Scientist: The target is the cobalamin biosynthesis protein CbiX from unclassified Candidatus Omnitrophota.

Target sequence: MKHFLVVSHGSRSPKTKQEMTALVAKLKEKVRSGQVSYAFLEIESPSIPQAVDNSVKEGAAEIVLVLNFLNPGRHVDEDVPRIVQEAQKKYPKVSFRITQPVGQHSKIVDLFLDMM

Starting binder: NKVKKVKIDPEQDKDGTWWFNFIVYRENGEIDFYQVPFKMKDKEAKKLFKKMKKELESAPPEELEKILKEFIEELEKRNKQ

A model of the two together, with the target as the first chain:
């Protein structure tokens, strides 16, 4: 079973979790198969390790971390991969994938144009 | 989604099972993590890891996906015996 974890940085604002909850609900309406939830790199819960643990308890065989970041950087290039390497050691039978940041997807230009 | 680089990270779990972990870096920035368990004596496992690591590190990027596929298929065949 495939689980998608939408990963955000995290913030002290309660609006961040509210926005992620709404996004995940919309993604659940569109995804054909698999489970969708969210995780935070810092500050808020669930953390990435907690979200991975929950996905495995729910029977995930594949976990995809969908990076809700505009730009690459230390978090995208180093921190998230390090966390996933540790998760792979903890759950050797689970396969993991990390997407590129959503801001690096080719459709991002169309999104900006629509907003302009 | 062409493969840019592959790393191998052999691990032995708490039950003593060896895991052949592949970390696949793709040109578009995606990273895939694959693992194949196998039951071998430690010396055989270490020799196989060394051979696979050398082949993956020395190969040009355009050949990495083929080599990776062949290694995964070989390991899976060995596990079925």
């Amino acid at each position: 079973m495939k689980h998608f974890l939408v990963v955000s940085h995290g913030s002290r604002s309660p609006k961040t979790k509210q926005e992620m909850t709404a996004l995940v609900a919309k993604l659940k309406e569109k995804v054909r198969s698999g489970q969708v939830s969210y995780a935070f790199l810092e500050i808020e819960s669930p953390s990435i390790p907690q979200a991975v643990d929950n996905s495995v308890k729910e029977g995930a065989a594949e976990i995809v971390l969908v990076l809700n970041f505009l730009n690459p950087g230390r978090h995208v290039d180093e921190d998230v991969p390090r966390i996933v390497q540790e998760a792979q050691k903890k759950y050797p039978k689970v396969s993991f994938r990390i997407t590129q940041p959503v801001g690096q997807h080719s459709k991002i230009v169309d999104l900006f144009l629509d907003m302009m | 989604n062409k493969v840019k680089k592959v790393k191998i990270d052999p691990e032995q779990d708490k039950d003593g099972t060896w895991w052949f972990n592949f970390i696949v870096y793709r040109e578009n920035g995606e990273i895939d993590f694959y693992q194949v368990p196998f039951k071998m004596k430690d010396k055989e496992a270490k020799k196989l890891f060394k051979k696979m690591k050398k082949e993956l590190e020395s190969a040009p990027p355009e050949e990495l996906e083929k080599i990776l596929k062949e290694f995964i298929e070989e390991l899976e065949k060995r596990n079925k015996q």

Colleague: All the structures and effects on binding we discuss are inferred by computation, not measured.

Scientist: The first trial changes the binder's E to D at position 11 and E to K at position 30. What happens?

Colleague: E11 forms a salt bridge with target K89, and E30 rests on target T99. The pair is disfavored by the calculation, so the starting design remains our reference, the best so far. No reliable pose emerges. Shorter reach at 11 or a positive charge near target R97 could be responsible.

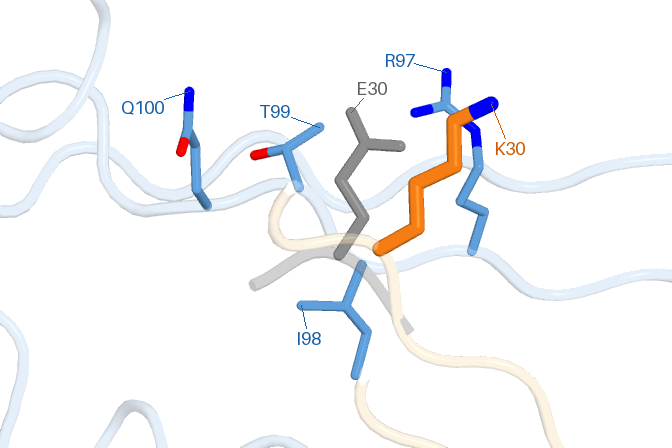
E to K at position 30, with the old side chain gray, the new one orange, and target residues R97 to Q100 blue. In every panel, a dashed line is a polar contact in that particular model; the text counts only contacts that most of the models share.

Scientist: What about F to M at position 33?

Colleague: F33, on the binder's third strand, lies against target V84, Q85, F96 and I98, and its backbone hydrogen-bonds to that of F96. Predicted affinity is lower. The binder's placement becomes uncertain, but flexible methionine probably covers this largely hydrophobic patch less well than a flat ring.

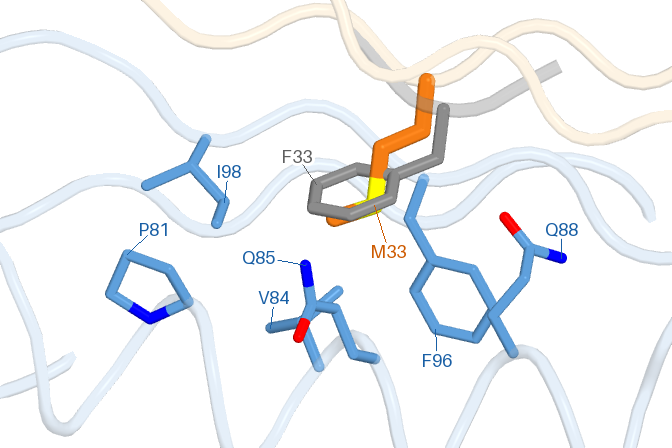
F to M at position 33, with target V84, Q85, F96 and I98.

Scientist: And I to Y at position 23?

Colleague: I23, on the second strand, touches target Q85. The change is predicted to diminish binding. Tyrosine may be too bulky beside the target helix, though there is no dependable structure to check.

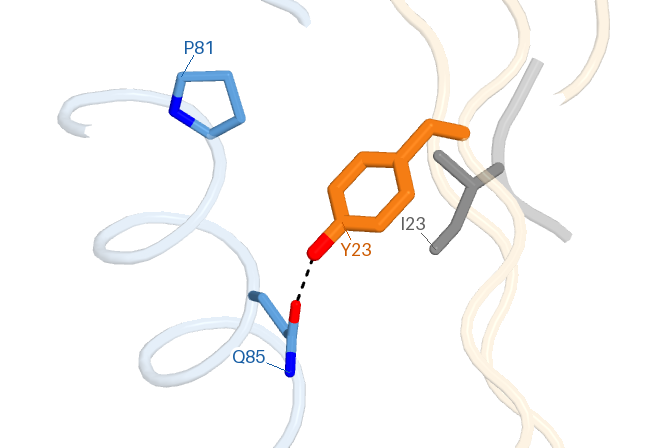
I to Y at position 23, near target P81 and Q85.

Scientist: How does Y to T at position 34 fare?

Colleague: Y34 is on the third strand, without lasting target contact. The change is predicted to be advantageous and enters the reference. Threonine makes no stable contact either, so contacts do not explain the gain. Its preference for strands might help.

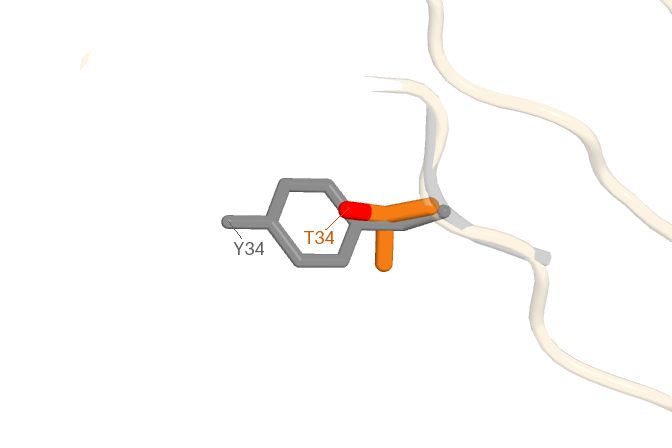
Y to T at binder position 34.

Scientist: Next is F to I at position 33.

Colleague: This replaces the ring lying on target V84, Q85, F96 and I98. Predicted affinity is far lower, and the complex cannot be modelled with confidence. Hydrophobicity alone seems insufficient, so shape probably matters.

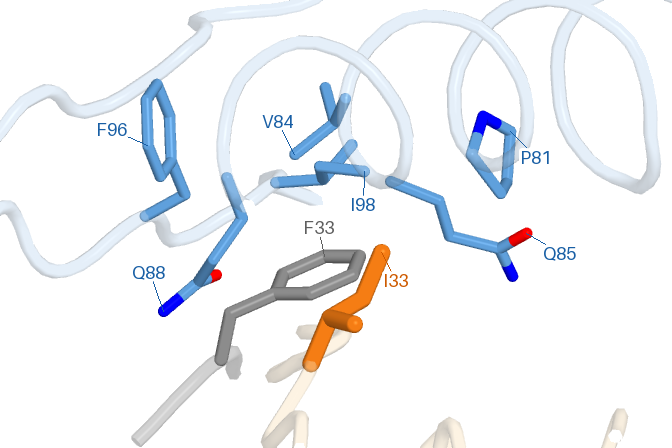
F to I at position 33, beside target V84, F96 and I98.

Scientist: What of D to M at position 32 with F to V at position 33?

Colleague: D32 touches target R97, while F33 covers the hydrophobic patch. The calculation strongly disfavors the pair and gives no trustworthy pose. Losing either the acid beside arginine or the ring could account for it.

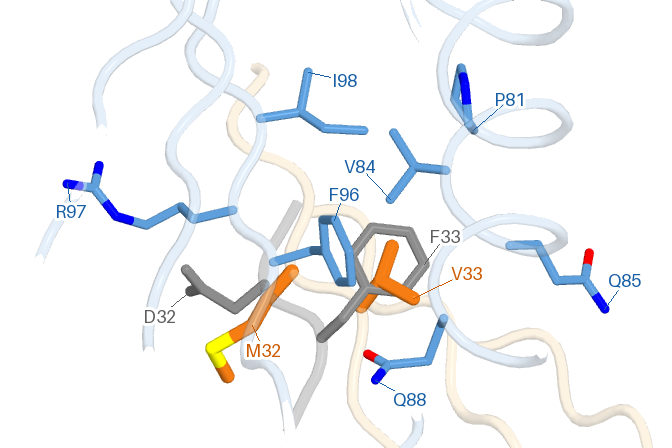
D to M at position 32 and F to V at position 33, with target V84, F96, R97 and I98.

Scientist: And Q to S at position 35?

Colleague: Q35, on the third strand, hydrogen-bonds to the target backbone at P92, K93 and V94 and leans on P92. Serine is predicted to boost binding and is carried forward. It still touches P92 and hydrogen-bonds to target Q88, as the backbone of binder T34 now does, although binder I31 loses its packing with target I98. The smaller residue may let the strand settle nearer Q88.

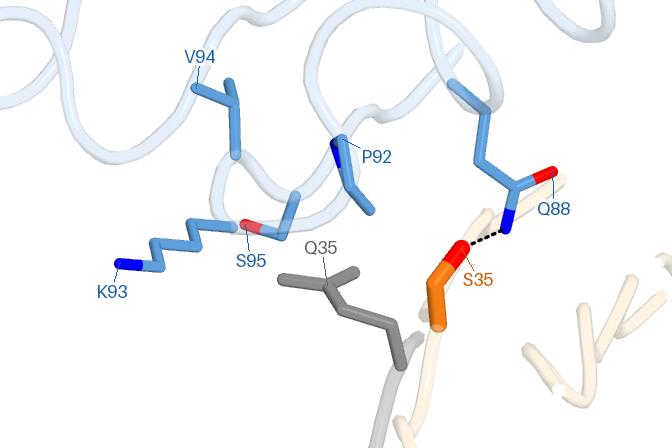
Q to S at position 35, with target Q88, P92, K93 and V94.

Scientist: What does N to D at position 21 do?

Colleague: N21, on the second strand, sits against target Q88. The change is predicted to be tolerated without real gain, so the reference stays. Aspartate keeps the contact, presumably because its shape is similar.

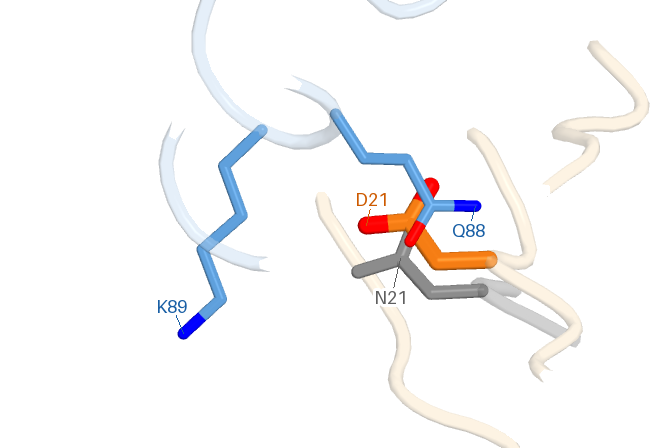
N to D at position 21, near target Q88 and K89.

Scientist: Then E to D at position 30 with D to N at position 32?

Colleague: In the reference, both acids form salt bridges with target R97, and E30 also touches target T99. This variant is far inferior by the score. D30 keeps those contacts and adds a hydrogen bond to the backbone of target Q100. N32 touches R97 without a salt bridge, and binder N21 and F33 come away from target Q88. The lost charge at 32 is a plausible cause, but the trial does not isolate it.

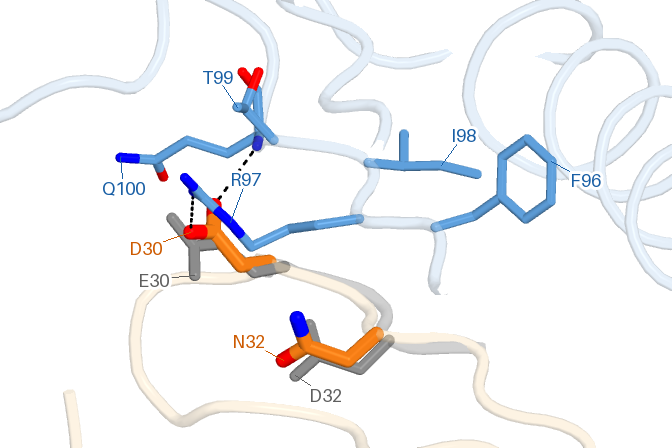
E to D at position 30 and D to N at position 32, with target R97, T99 and Q100.

Scientist: How about F to H at position 22 with F to Y at position 33?

Colleague: F22, on the second strand, only grazes target Q88, which F33 touches along with its usual patch. Together the changes are predicted to be damaging. H22 has no persistent contact, while Y33 keeps the ring's contacts and hydrogen-bonds to the backbone of target P81. Binder W19 gains target K93, but binder D9, E11 and N21 lose target Q85, K89 and Q88, respectively. Either change might shift the sheet against the helix.

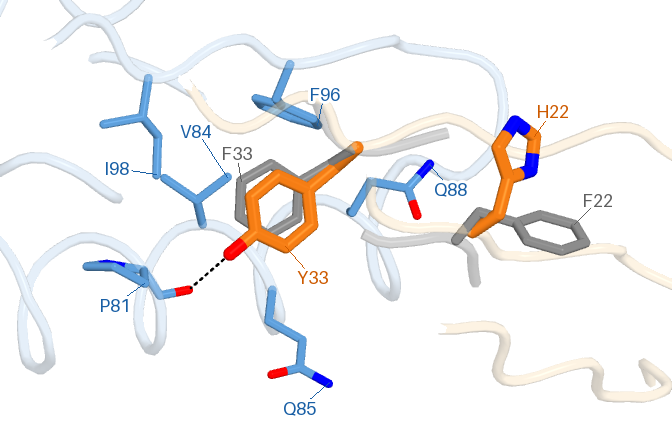
F to H at position 22 and F to Y at position 33, with target P81, Q85, Q88 and F96.

Scientist: And F to Y at position 33 with S to T at position 35?

Colleague: F33 occupies the same patch, and S35 hydrogen-bonds to target Q88 and touches target P92. Predicted affinity is much lower, with no clear binding arrangement. The added hydroxyl or methyl group may crowd the interface.

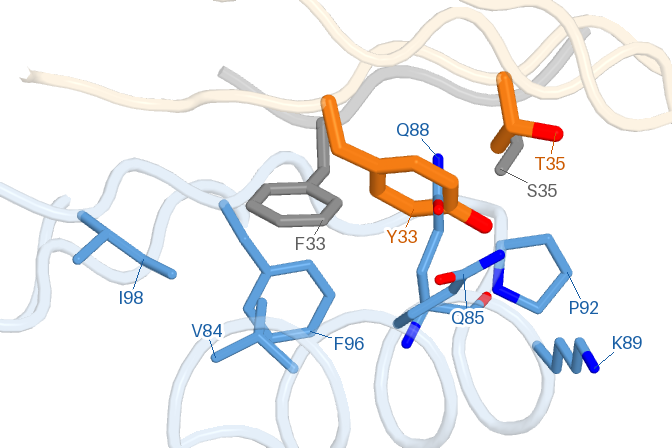
F to Y at position 33 and S to T at position 35, laid onto the earlier design's pose, with target Q88, P92 and F96.

Scientist: What happens with I to F at position 31?

Colleague: I31 pairs with target I98 through a backbone hydrogen bond. The change is predicted to diminish binding sharply. The pose is unresolved, so I can only infer that a large ring obstructs the strand pairing.

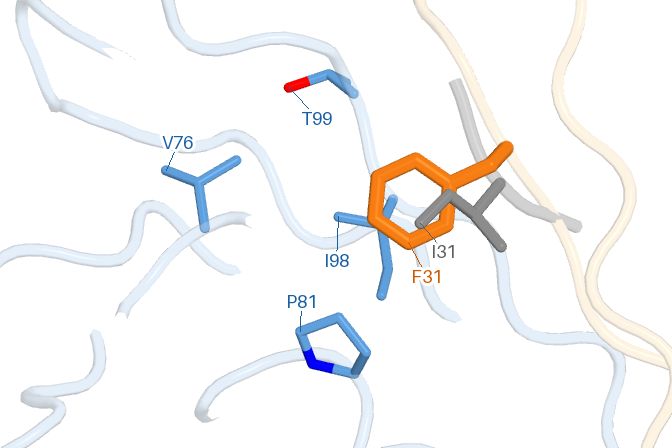
I to F at position 31, with target V76, P81 and I98.

Scientist: And E to M at position 30?

Colleague: E30 has its salt bridge to target R97 and rests on target T99. Methionine is strongly disfavored by the calculation. It touches both but cannot form the bridge. Binder E11 gains a salt bridge to target K89, while binder N21 and T34 lose their contacts with target Q88. A nonpolar side chain may suit these polar surroundings poorly.

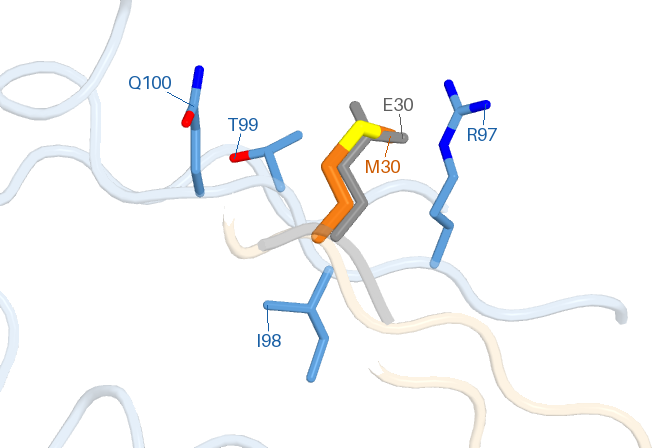
E to M at position 30, beside target R97 and T99.

Scientist: What about D to E at position 9 with E to Y at position 11?

Colleague: On the first strand, D9 hydrogen-bonds to target Q85 and E11 lies against target K89. Predicted affinity is higher, and both changes join the reference. The new residues keep the same partners. Longer reach at 9 or a broad ring along the lysine could help, but their effects cannot be separated.

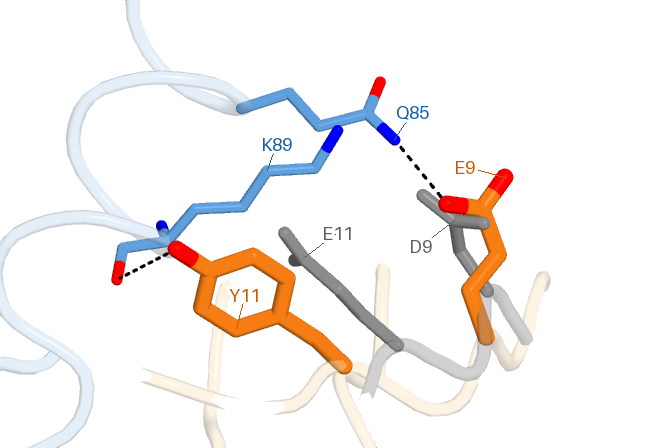
D to E at position 9 and E to Y at position 11, with target Q85 and K89.

Scientist: Next come K to E at position 7 and E to N at position 30.

Colleague: K7, on the first strand, has no regular target partner, and E30 now touches only target T99. The pair is superior by the score and becomes the reference. E7 stays out of contact, while N30 hydrogen-bonds to the backbone of target Q100. Binder E9 gains a salt bridge to target K89, and binder Y11 a hydrogen bond to the backbone of target Q88.

These gains may outweigh the costs: binder R26 nears the like-charged target R97, binder F22 and F33 lose contacts with Q88, and binder I31 leaves target P81. Neither change can be credited alone.

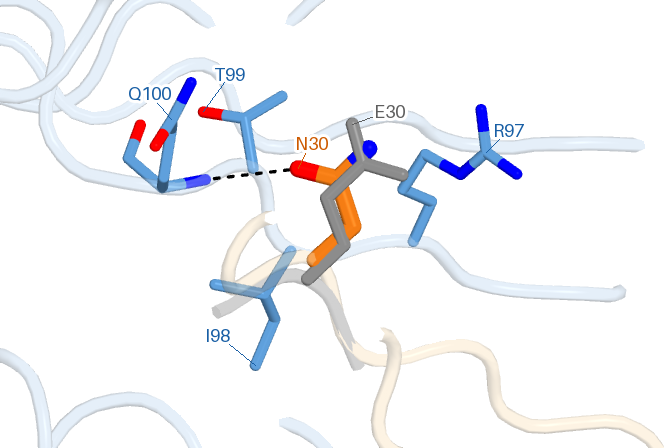
E to N at position 30, with target R97, T99 and Q100.

Scientist: And F to Y at position 71?

Colleague: F71 lies in the binder's second helix, with no sustained target contact. Predicted affinity is essentially unchanged, and the reference stands. Tyrosine does not engage the target either, which may be why.

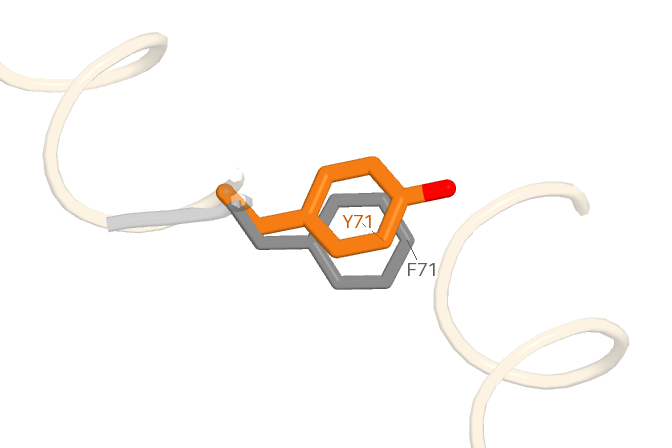
F to Y at binder position 71.

Scientist: What does P to V at position 37 do?

Colleague: P37, on the third strand, has no consistent target contact. The variant is inferior by the score. Valine also lacks a partner, but contacts with target Q88 rearrange: binder F22, F33 and T34 gain them, while binder Y11 loses its hydrogen bond and S35 its packing. The effect is probably indirect, and the contacts do not settle its cause.

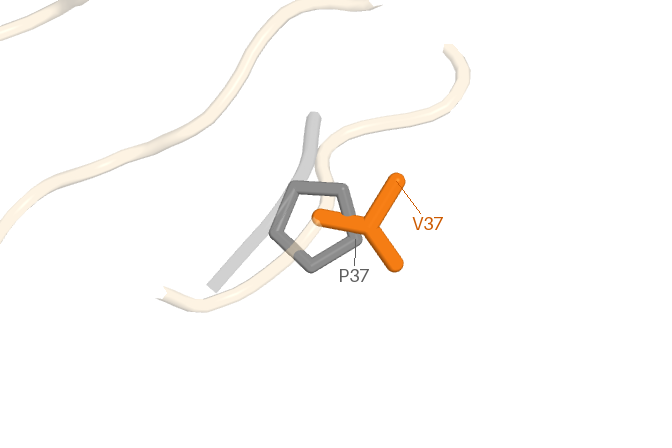
P to V at binder position 37.

Scientist: Which design is best overall?

Colleague: The one carrying E7, E9, Y11, N30, T34 and S35. Its predicted affinity is far higher than that of the start, and its interface is modelled with confidence.

Final binder: NKVKKVEIEPYQDKDGTWWFNFIVYRENGNIDFTSVPFKMKDKEAKKLFKKMKKELESAPPEELEKILKEFIEELEKRNKQ

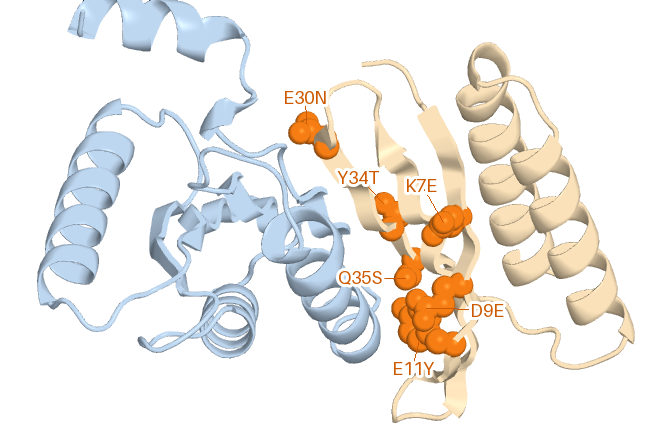
The final complex, with the target pale blue, the binder pale orange, and side chains that differ from the start as orange spheres.

Scientist: So what does this target want from a binder?

Colleague: The predictions favor a strand whose backbone at positions 31 and 33 pairs with target I98 and F96, with phenylalanine at 33 covering target V84, Q85, F96 and I98. Along that strand, they favor small, polar serine at 35 by target Q88 and P92, threonine over tyrosine at 34, and probably an acid at 32 for target R97. Position 30 appears to suit asparagine or glutamate. On the first strand, glutamate at 9 and tyrosine at 11 are favored together, facing target Q85, Q88 and K89.

They argue against methionine or isoleucine at 33, bulky rings at 23 or 31, methionine at 30 and valine at 37. Valine or tyrosine at 33 and lysine or aspartate at 30 are also suspect, though each appears only alongside another change.